Biochemist: The target is dihydromonapterin reductase from Halomonas: MSASPILITGGAQRVGHYCAQRLLDDGHPLIVGYRREHASLEALRRRGAITLQGDFAERAGILDFIARLREETSALRAIVHNAASWAADAEDDGNGAHFERLFNVHMQAPYLINRHCRELLEACGEPQRDIVHITDHLALHGMKEHAAYAATKAGLDNLTRSFAALYAPRIQVNAIAPGPVMLNGEDDGAIGEDARLHSAMGLVPGPGVIYQSLRYLLDNRFTTGVTLTVDGGSAGC

The starting minibinder is: MKYKLNVLSKEDAVEQVVAIYTDPEFEEIPPEPFFSVLGKNVVEVQQASKKDGKVYLVYYEPDDDDDDDDYDIKVAEVEEVN

Predicted structure:
Amino acid sequence: MSASPILITGGAQRVGHYCAQRLLDDGHPLIVGYRREHASLEALRRRGAITLQGDFAERAGILDFIARLREETSALRAIVHNAASWAADAEDDGNGAHFERLFNVHMQAPYLINRHCRELLEACGEPQRDIVHITDHLALHGMKEHAAYAATKAGLDNLTRSFAALYAPRIQVNAIAPGPVMLNGEDDGAIGEDARLHSAMGLVPGPGVIYQSLRYLLDNRFTTGVTLTVDGGSAGC
Amino acid sequence: MKYKLNVLSKEDAVEQVVAIYTDPEFEEIPPEPFFSVLGKNVVEVQQASKKDGKVYLVYYEPDDDDDDDDYDIKVAEVEEVN
């Protein structure tokens, strides 16, 4: 009997891509959820990952993704909800369309996937099954130019505890709340300067610290209902 | 010290990404020394990796789409210029 795959959404880009590659390094069969085709997906496919397209901007796209996921596998070892969208409040045309998309990507997709795919996790014959929500270190502190984004990430953070309570003891449900772990290239030599200045540890460590946190949750059989903040202390600054 | 980026073709970038993760002799290193040679289009730097004195940067640029959440992965070899 082959090992059950891990699903990671948003696995074509940035920290999701890094984690997807590292899950393959650790020998997990992998299903990568993605929205648009990118060269990173080809690299993952060459390493044996199954890629599954899904656009979570609307409820119908989420349900279509779930249906195709269920055709792809009969069991899941874990689900890592990393698909995300970023929008400033100023980008909204005043009709709430950006908020609706953020709600669907950050809250509705994890909610529906968790509910519809509970049986896939329970069908996994391994000793441990996990759901991991990738949230945001600032979600519970508020963000004055990104109220919709922060609200939907706070909602995702709360879903962690609700599903942990509901799915115990067979499935652990936890969150990782990243800070700024990857450097921006926008400014000459000042890349990541604001992130470093707002972090107690004074560095931007790269995406490896997120994977270390994920690895911990996947390997730890006695952790559920918690959020691991991985931000170098920036939320408490 | 001055650096120059030799940006890989899309196909070579795919091969290099696979190599960076599958070849255990690649070492992940801090990318900060190389930021001075990054173009203005670079949105985010994922990592730098080194093997046999050669350094590669993995980074993201906006694609041709006006969607803020969508980026192309790029790989460049870092070449010392002296």
């Amino acid at each position: 009997m082959s090992a059950s795959p891990i699903l990671i959404t948003g696995g074509a880009q940035r920290v999701g891509h890094y984690c997807a590659q590292r899950l393959l390094d650790d020998g997990h069969p992998l299903i990568v959820g993605y929205r648009r085709e990118h060269a990173s997906l080809e690299a993952l496919r060459r390493r044996g990952a199954i890629t599954l397209q899904g656009d979570f901007a609307e409820r119908a796209g989420i349900l279509d993704f779930i249906a195709r996921l269920r055709e792809e596998t009969s069991a899941l070892r874990a689900i890592v909800h990393n698909a995300a969208s970023w929008a400033a409040d100023a980008e909204d045309d005043g009709n709430g369309a950006h908020f609706e998309r953020l709600f669907n990507v950050h809250m509705q997709a994890p909610y529906l996937i968790n509910r519809h795919c509970r049986e896939l996790l329970e069908a996994c014959g391994e000793p441990q099954r996990d759901i991991v929500h990738i949230t945001d270190h600032l979600a519970l502190h508020g963000m004055k130019e990104h109220a919709a984004y922060a609200a939907t990430k706070a909602g995702l953070d709360n879903l962690t505890r609700s599903f942990a309570a509901l799915y115990a003891p067979r499935i652990q449900v936890n969150a990782i709340a990243p800070g700024p772990v990857m450097l921006n290239g926008e400014d000459d030599g000042a890349i990541g300067e604001d992130a470093r200045l707002h972090s107690a540890m004074g560095l931007v460590p790269g995406p490896g610290v997120i994977y270390q946190s994920l690895r911990y949750l996947l390997d730890n059989r006695f952790t559920t209902g918690v959020t691991l903040t991985v931000d170098g202390g920036s939320a408490g600054c | 010290m001055k650096y120059k980026l030799n940006v890989l073709s899309k196909e070579d970038a795919v091969e290099q990404v696979v190599a960076i993760y599958t070849d255990p002799e690649f070492e992940e290193i801090p990318p900060e020394p190389f930021f001075s040679v990054l173009g203005k289009n670079v949105v985010e730097v994922q990592q730098a990796s080194k093997k046999d004195g050669k350094v590669y940067l993995v980074y993201y640029e906006p694609d041709d789409d006006d969607d803020d959440d969508d980026y192309d992965i790029k790989v460049a070899e870092v070449e010392e210029v002296n």

Structural biologist: All the structures and binding changes here are a computer model's predictions, not observations.

Biochemist: The first round swaps in Glu44Arg and Asp63Ser. Does binding drop?

Structural biologist: Yes, predicted binding drops sharply, and the binder has no reliable placement. Its Glu44 had formed a salt bridge with target Arg14 and rested against Met182, while Asp63 only grazed the target. An arginine facing Arg14 would plausibly be repelled, though the swaps aren't separated. The starting design remains the running best.

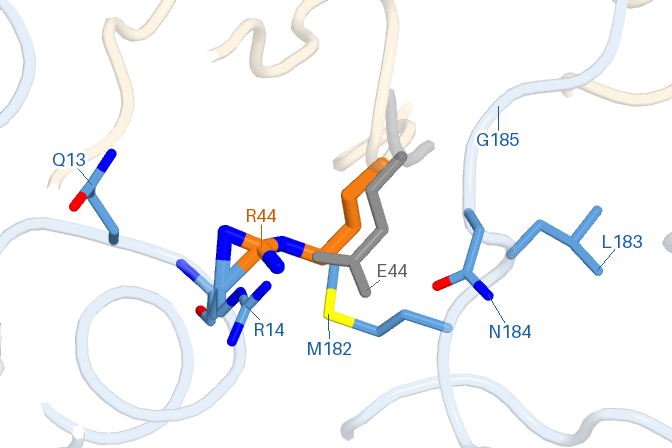
Glu44Arg near target Arg14 and Met182, with the old side chain gray, the new one orange and target residues blue. Dashes in these pictures mark polar contacts in a single prediction; the text follows the consensus of the predictions, so the two can differ.

Biochemist: Do Gln46Asn and Tyr60Phe weaken the interaction?

Structural biologist: No, the modelled interaction tightens. Gln46 lay against target Tyr18 and Met182; the shorter Asn46 keeps Tyr18, reaches Pro207 and hydrogen-bonds to the Arg14 backbone. Phe60 gives up the tyrosine's bond to that backbone but still covers target Gln13 and Arg14, and adds His17. The pair may divide the work well, with an amide for hydrogen bonding and a ring for packing. Both swaps enter the running best.

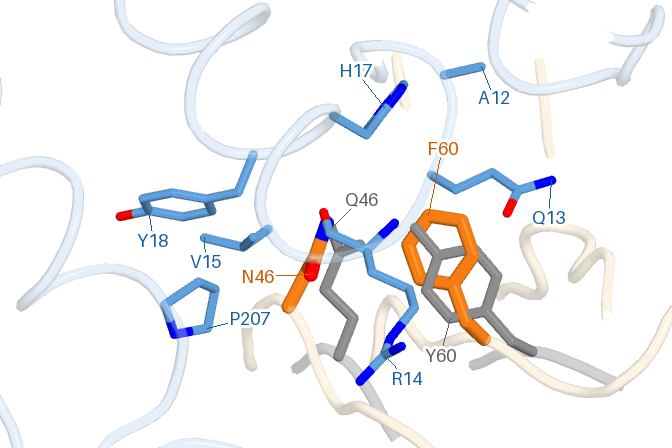
Gln46Asn and Tyr60Phe with target Gln13, Arg14, His17, Tyr18 and Pro207.

Biochemist: Do Asp70Ala and Ile73Ser make the binder stick better?

Structural biologist: No, they make predicted binding worse. Asp70 had salt bridges to target Arg35 and Arg36, whereas alanine merely touches Arg36. Ile73 lay across target His17, Ala39 and Ser40, and serine replaces that with a hydrogen bond to the Ser40 backbone. Lost charge pairing and lost nonpolar surface could both contribute. Neither swap stays.

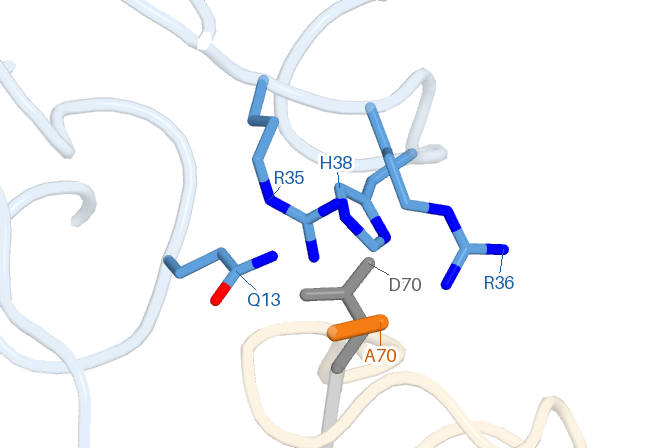
Asp70Ala beside target Arg35, Arg36 and His38.

Biochemist: What is your estimate for Val18Gly with Asp69Glu?

Structural biologist: They likely impair binding. Val18, in the binder's first helix, sat against target Ala43 and Arg46; glycine makes no lasting contact and tends to destabilise helices. In a binder loop, Glu69 engages target Ser85 and Trp86 more than the aspartate did, but approaches the like-charged Glu186. Either cost may matter, and the running best stands.

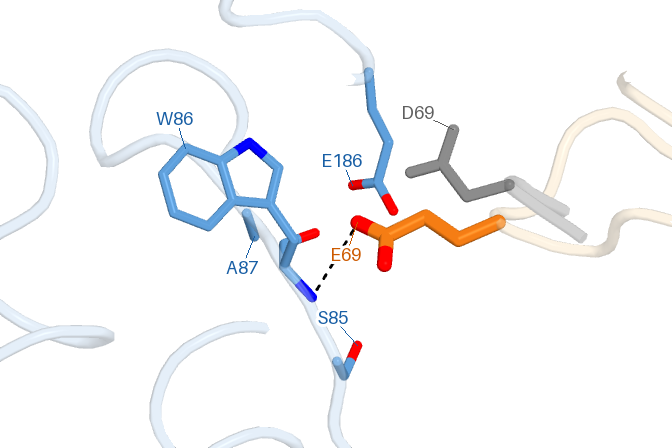
Asp69Glu near target Ser85, Trp86 and Glu186.

Biochemist: How would you categorise Asp66Arg with Asp72Glu?

Structural biologist: As roughly affinity-neutral in the prediction. Asp66 had no stable partner. Arg66 hydrogen-bonds to target His38 and the Glu37 backbone, but sits near the positive Arg36, so gain and cost may cancel. Binder residue 72 only brushes the target in either form. The pair is set aside.

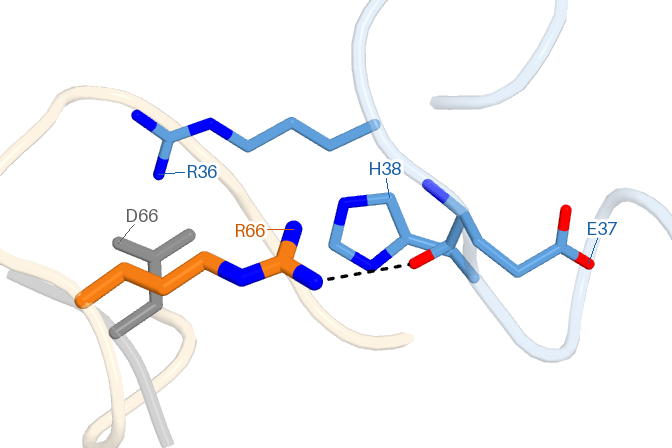
Asp66Arg beside target Arg36, Glu37 and His38.

Biochemist: With Lys10Glu and Pro62Lys, does the binder hold on more tightly?

Structural biologist: Seemingly yes, according to the model. Glu10, in the first helix, settles against target Ala39, where the lysine had no persistent contact. Binder residue 62 stays clear of the target. Meanwhile, binder Glu15 loses its salt bridge to target Arg46, and binder Glu28 its hydrogen bond to target Tyr18, so the contacts don't really explain the gain. Both swaps join the running best.

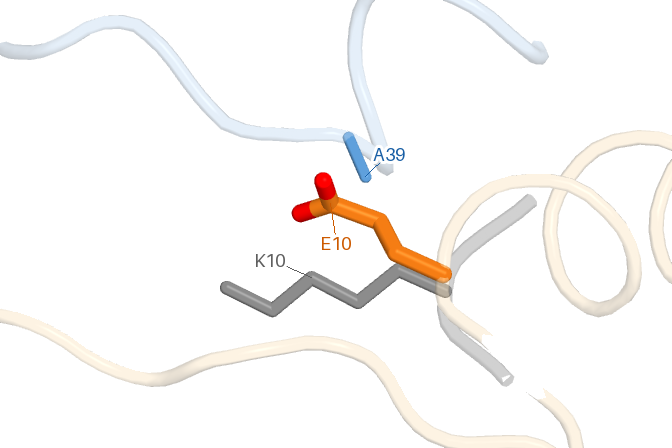
Lys10Glu next to target Ala39.

Biochemist: Next come Tyr21Phe and Thr22Pro. Does binding fall?

Structural biologist: No, predicted binding climbs. Phe21 keeps the tyrosine's contacts with target Tyr18 and Gln21 and adds His17. Pro22, just past the binder's helix, leans on target Arg47 as threonine did. Binder Asn46 gains hydrogen bonds to target His17 and the Tyr18 backbone while leaving Pro207, and binder Glu28 regains its bond to Tyr18. A less polar ring and a stiffer loop may seat this region better. Both are carried forward.

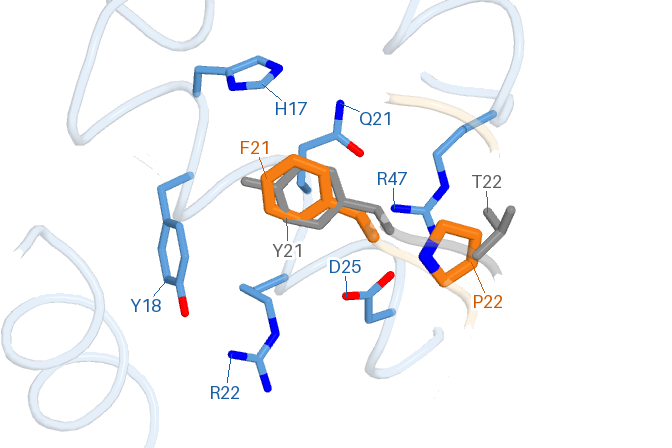
Tyr21Phe and Thr22Pro with target His17, Tyr18, Gln21 and Arg47.

Biochemist: Does Pro22Thr with Asn46Asp weaken the interaction?

Structural biologist: Yes, the predicted weakening is large. Thr22 still meets target Arg47. Asp46 keeps target His17 and the packing on Tyr18, but loses the bonds to the Arg14 and Tyr18 backbone. Aspartate lacks asparagine's hydrogen-bond donor, which could explain that, although removing the proline may cost something too. Both are discarded.

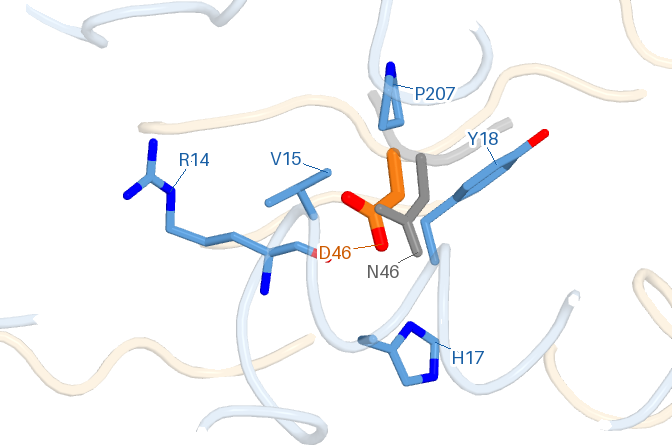
Asn46Asp among target Arg14, His17 and Tyr18.

Biochemist: Would Phe60Asn and Asp67Gln improve binding?

Structural biologist: No, computed binding gets much worse. Asn60 hydrogen-bonds to the target's Arg14 backbone but gives up the ring's contacts with Gln13 and His17. Neutral Gln67 loses the aspartate's salt bridge to target Arg36. Binder Val43 also lets go of target Arg14 and Leu183. The new bond seems poor compensation, and the running best is unchanged.

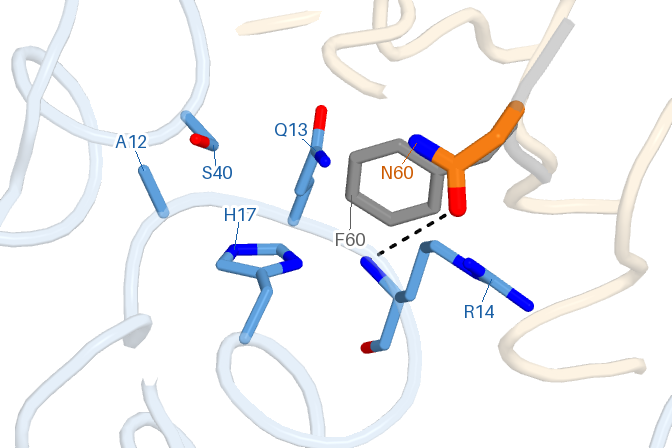
Phe60Asn facing target Gln13, Arg14 and His17.

Biochemist: Do Val43Glu and Phe60Tyr improve, impair or maintain binding?

Structural biologist: They likely impair it severely. Val43, on a binder strand, rested on target Arg14 and made a backbone-to-backbone hydrogen bond with Leu183; glutamate only skims that loop. Tyr60 bonds to the target's Ala12 and Arg14 backbone but loses His17, and binder Asn46 loses its bond to the Tyr18 backbone. The hydroxyl may disturb its neighbours' fit, but the swaps share the result. Neither is kept.

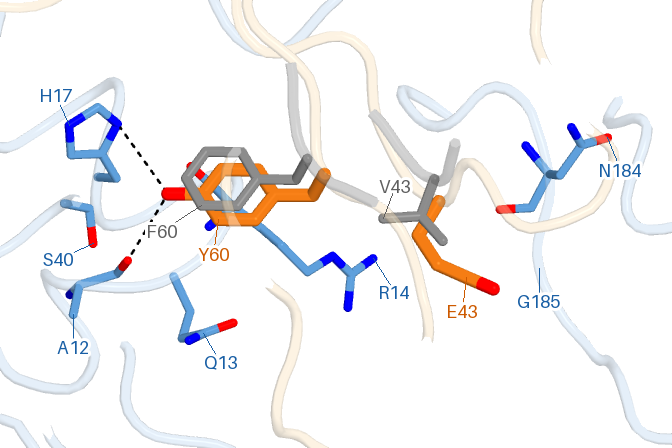
Phe60Tyr and Val43Glu with target Ala12, Arg14, His17 and Asn184.

Biochemist: Which category fits Glu10Leu with Asn46His?

Structural biologist: Strongly affinity-reducing in the model, which finds no dependable binding position. Glu10 had touched target Ala39, and Asn46 had bonded to target Arg14, His17 and Tyr18. A histidine ring may be too bulky for the asparagine's place, but there are no new contacts to confirm that. The running best stays.

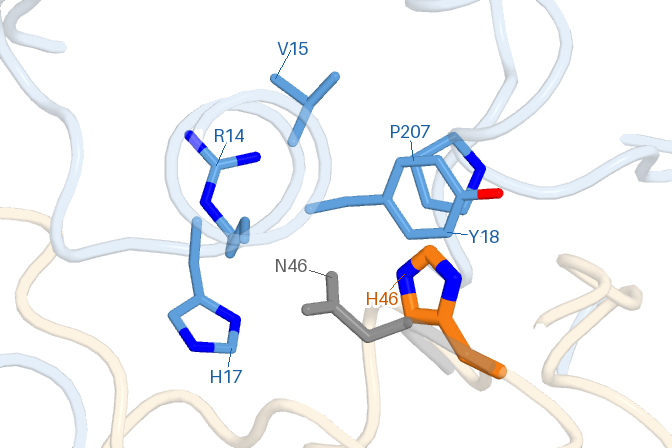
Asn46His, laid onto the earlier design's pose, with target Arg14, His17 and Tyr18.

Biochemist: Does the variant with Val43Ile and Asn46Leu grip more tightly?

Structural biologist: Seemingly not; its predicted grip loosens. Ile43 still touches target Arg14 but loses the backbone bond to Leu183. Leu46 nestles against target Arg14, His17 and Tyr18, yet its side chain cannot hydrogen-bond. Filling this polar site is apparently not enough, though the isoleucine may contribute to the loss. Both are left behind.

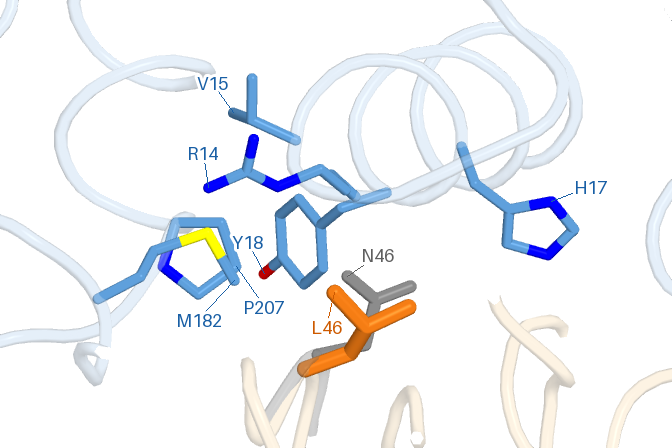
Asn46Leu against target Arg14, His17 and Tyr18.

Biochemist: Now Glu15Asp and Phe60Leu. Does binding drop?

Structural biologist: Yes, steeply in the prediction, and the docking becomes uncertain. Glu15 had only grazed target Arg46, whereas Phe60 spanned target Gln13, Arg14 and His17. Leucine may be a poor substitute for that flat ring, and aspartate is less suited to the binder's helix. The causes can't be separated, and neither swap stays.

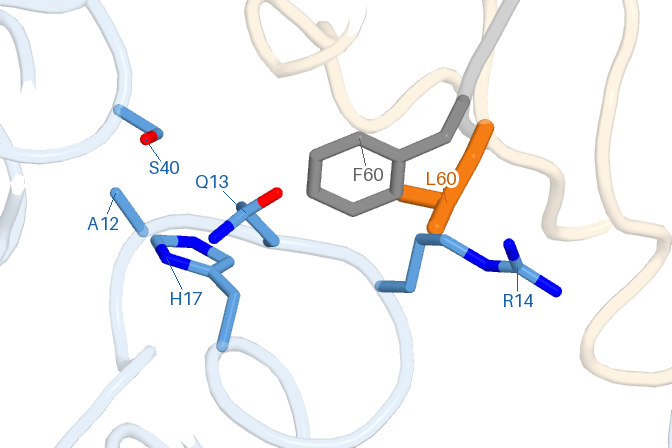
Phe60Leu near target Gln13, Arg14 and His17.

Biochemist: Do Val43Phe and Asp69Asn weaken the interaction?

Structural biologist: Yes, the model predicts a much weaker one, with no convincing arrangement of the complex. Phenylalanine might crowd the spot where Val43 met target Arg14 and Leu183. Asp69 had touched target Ser85 and bonded to the Trp86 backbone; asparagine keeps its size but removes its charge. Either could be responsible, and the running best holds.

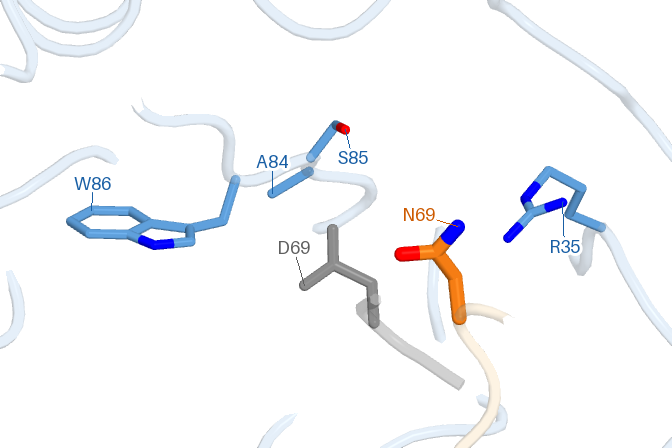
Asp69Asn, laid onto the earlier design's pose, near target Ser85 and Trp86.

Biochemist: Does the binder stick better with Phe21Asn and Asp70Ile?

Structural biologist: No, it is predicted to bind far worse. Asn21 keeps target Gln21 and reaches Arg22 and Arg47, but abandons the His17 and Tyr18 rings. Ile70 lies against target Arg36 and His38 without the aspartate's salt bridge and hydrogen bond. Each site seems to receive the chemistry that suits the other. The pair is dropped.

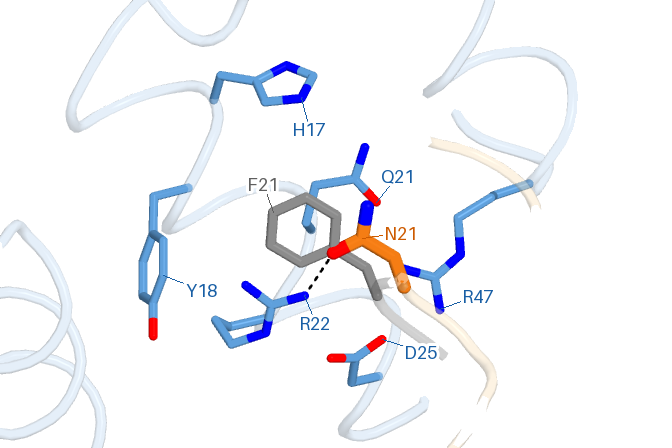
Phe21Asn with target His17, Tyr18, Gln21, Arg22 and Arg47.

Biochemist: What do you expect from Glu15Ala with Val43Leu?

Structural biologist: Binding is likely impaired. Binder residue 15 hardly meets target Arg46 before or after. Leu43 shifts to target Asn184, losing Arg14 and the backbone bond to Leu183. That suggests a larger side chain upsets the backbone pairing, though the alanine's effect isn't isolated. Neither is adopted.

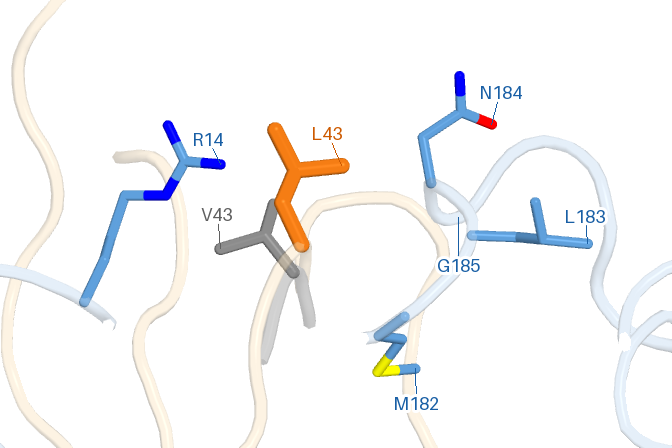
Val43Leu beside target Arg14, Leu183 and Asn184.

Biochemist: How do you classify Glu44Ile with Phe60Asn?

Structural biologist: As heavily affinity-reducing, by prediction. Ile44 keeps target Arg14 and Pro207 and adds Met182, but loses the glutamate's hydrogen bond to the Val15 backbone. Asn60 again trades target Gln13 and His17 for a bond to the Arg14 backbone, and binder Phe21 and Asn46 both lose His17. Seeing this drop with a different partner points toward Asn60, without proving it. The running best remains.

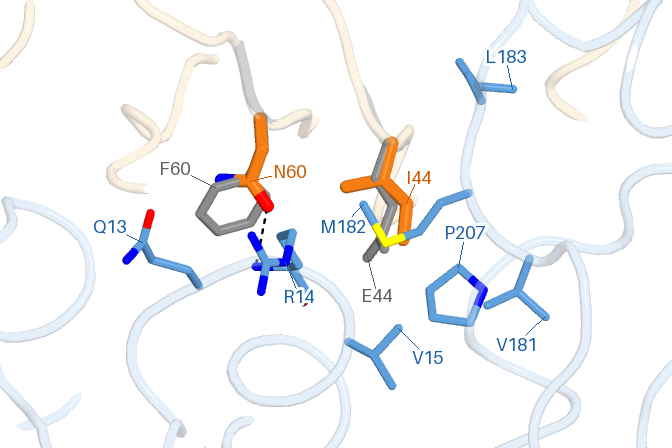
Glu44Ile and Phe60Asn around target Gln13, Arg14, Val15, Met182 and Pro207.

Biochemist: Do Phe21His and Asp70Tyr give a tighter hold?

Structural biologist: Seemingly not; the modelled hold is far looser. His21 retains only target Gln21, so a smaller, polar ring appears not to replace phenylalanine against His17 and Tyr18. Tyr70 touches target Arg36 and His38 but forfeits the salt bridge and hydrogen bond. Binder Val43 also loses target Arg14 and Leu183. Neither swap is kept.

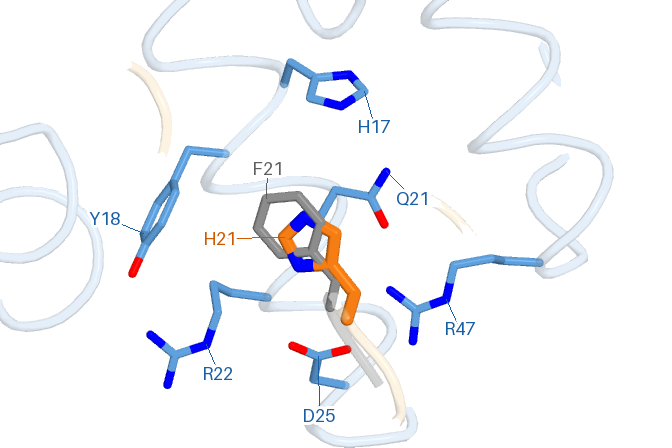
Phe21His near target His17, Tyr18 and Gln21.

Biochemist: Which design is best overall?

Structural biologist: The one carrying Lys10Glu, Tyr21Phe, Thr22Pro, Gln46Asn, Tyr60Phe and Pro62Lys. It has a confidently modelled interface and is predicted to bind far better than the start: MKYKLNVLSEEDAVEQVVAIFPDPEFEEIPPEPFFSVLGKNVVEVNQASKKDGKVYLVYFEKDDDDDDDDYDIKVAEVEEVN

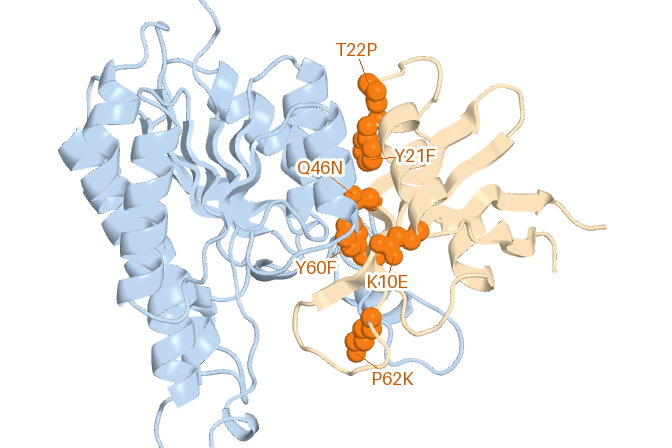
The whole final complex, with the target pale blue, the binder pale orange and side chains that differ from the start as orange spheres.

Biochemist: What does this target want from a binder?

Structural biologist: Swaps came in pairs, so individual preferences are inferences. Around target Gln13, Arg14, His17 and Tyr18, the predictions favor phenylalanine at binder positions 21 and 60, with a small amide, Asn46, supplying hydrogen bonds. Nearby they favor a compact Val43, which pairs its backbone with target Leu183, and an acidic Glu44 beside target Arg14.

They also favor binder Asp67 and Asp70 facing target Arg36, and Asp69 by target Trp86. Binder Val14, Val17, Val18 and Ile73 provide nonpolar cover for the target helix from Ala39 to Arg47, flanked by binder Glu10 and Pro22.

The predictions argue against enlarging binder residue 43, making 44 positive, replacing the amide at 46, putting smaller or more polar residues at 21 and 60, or neutralising the aspartates that face the target's arginines.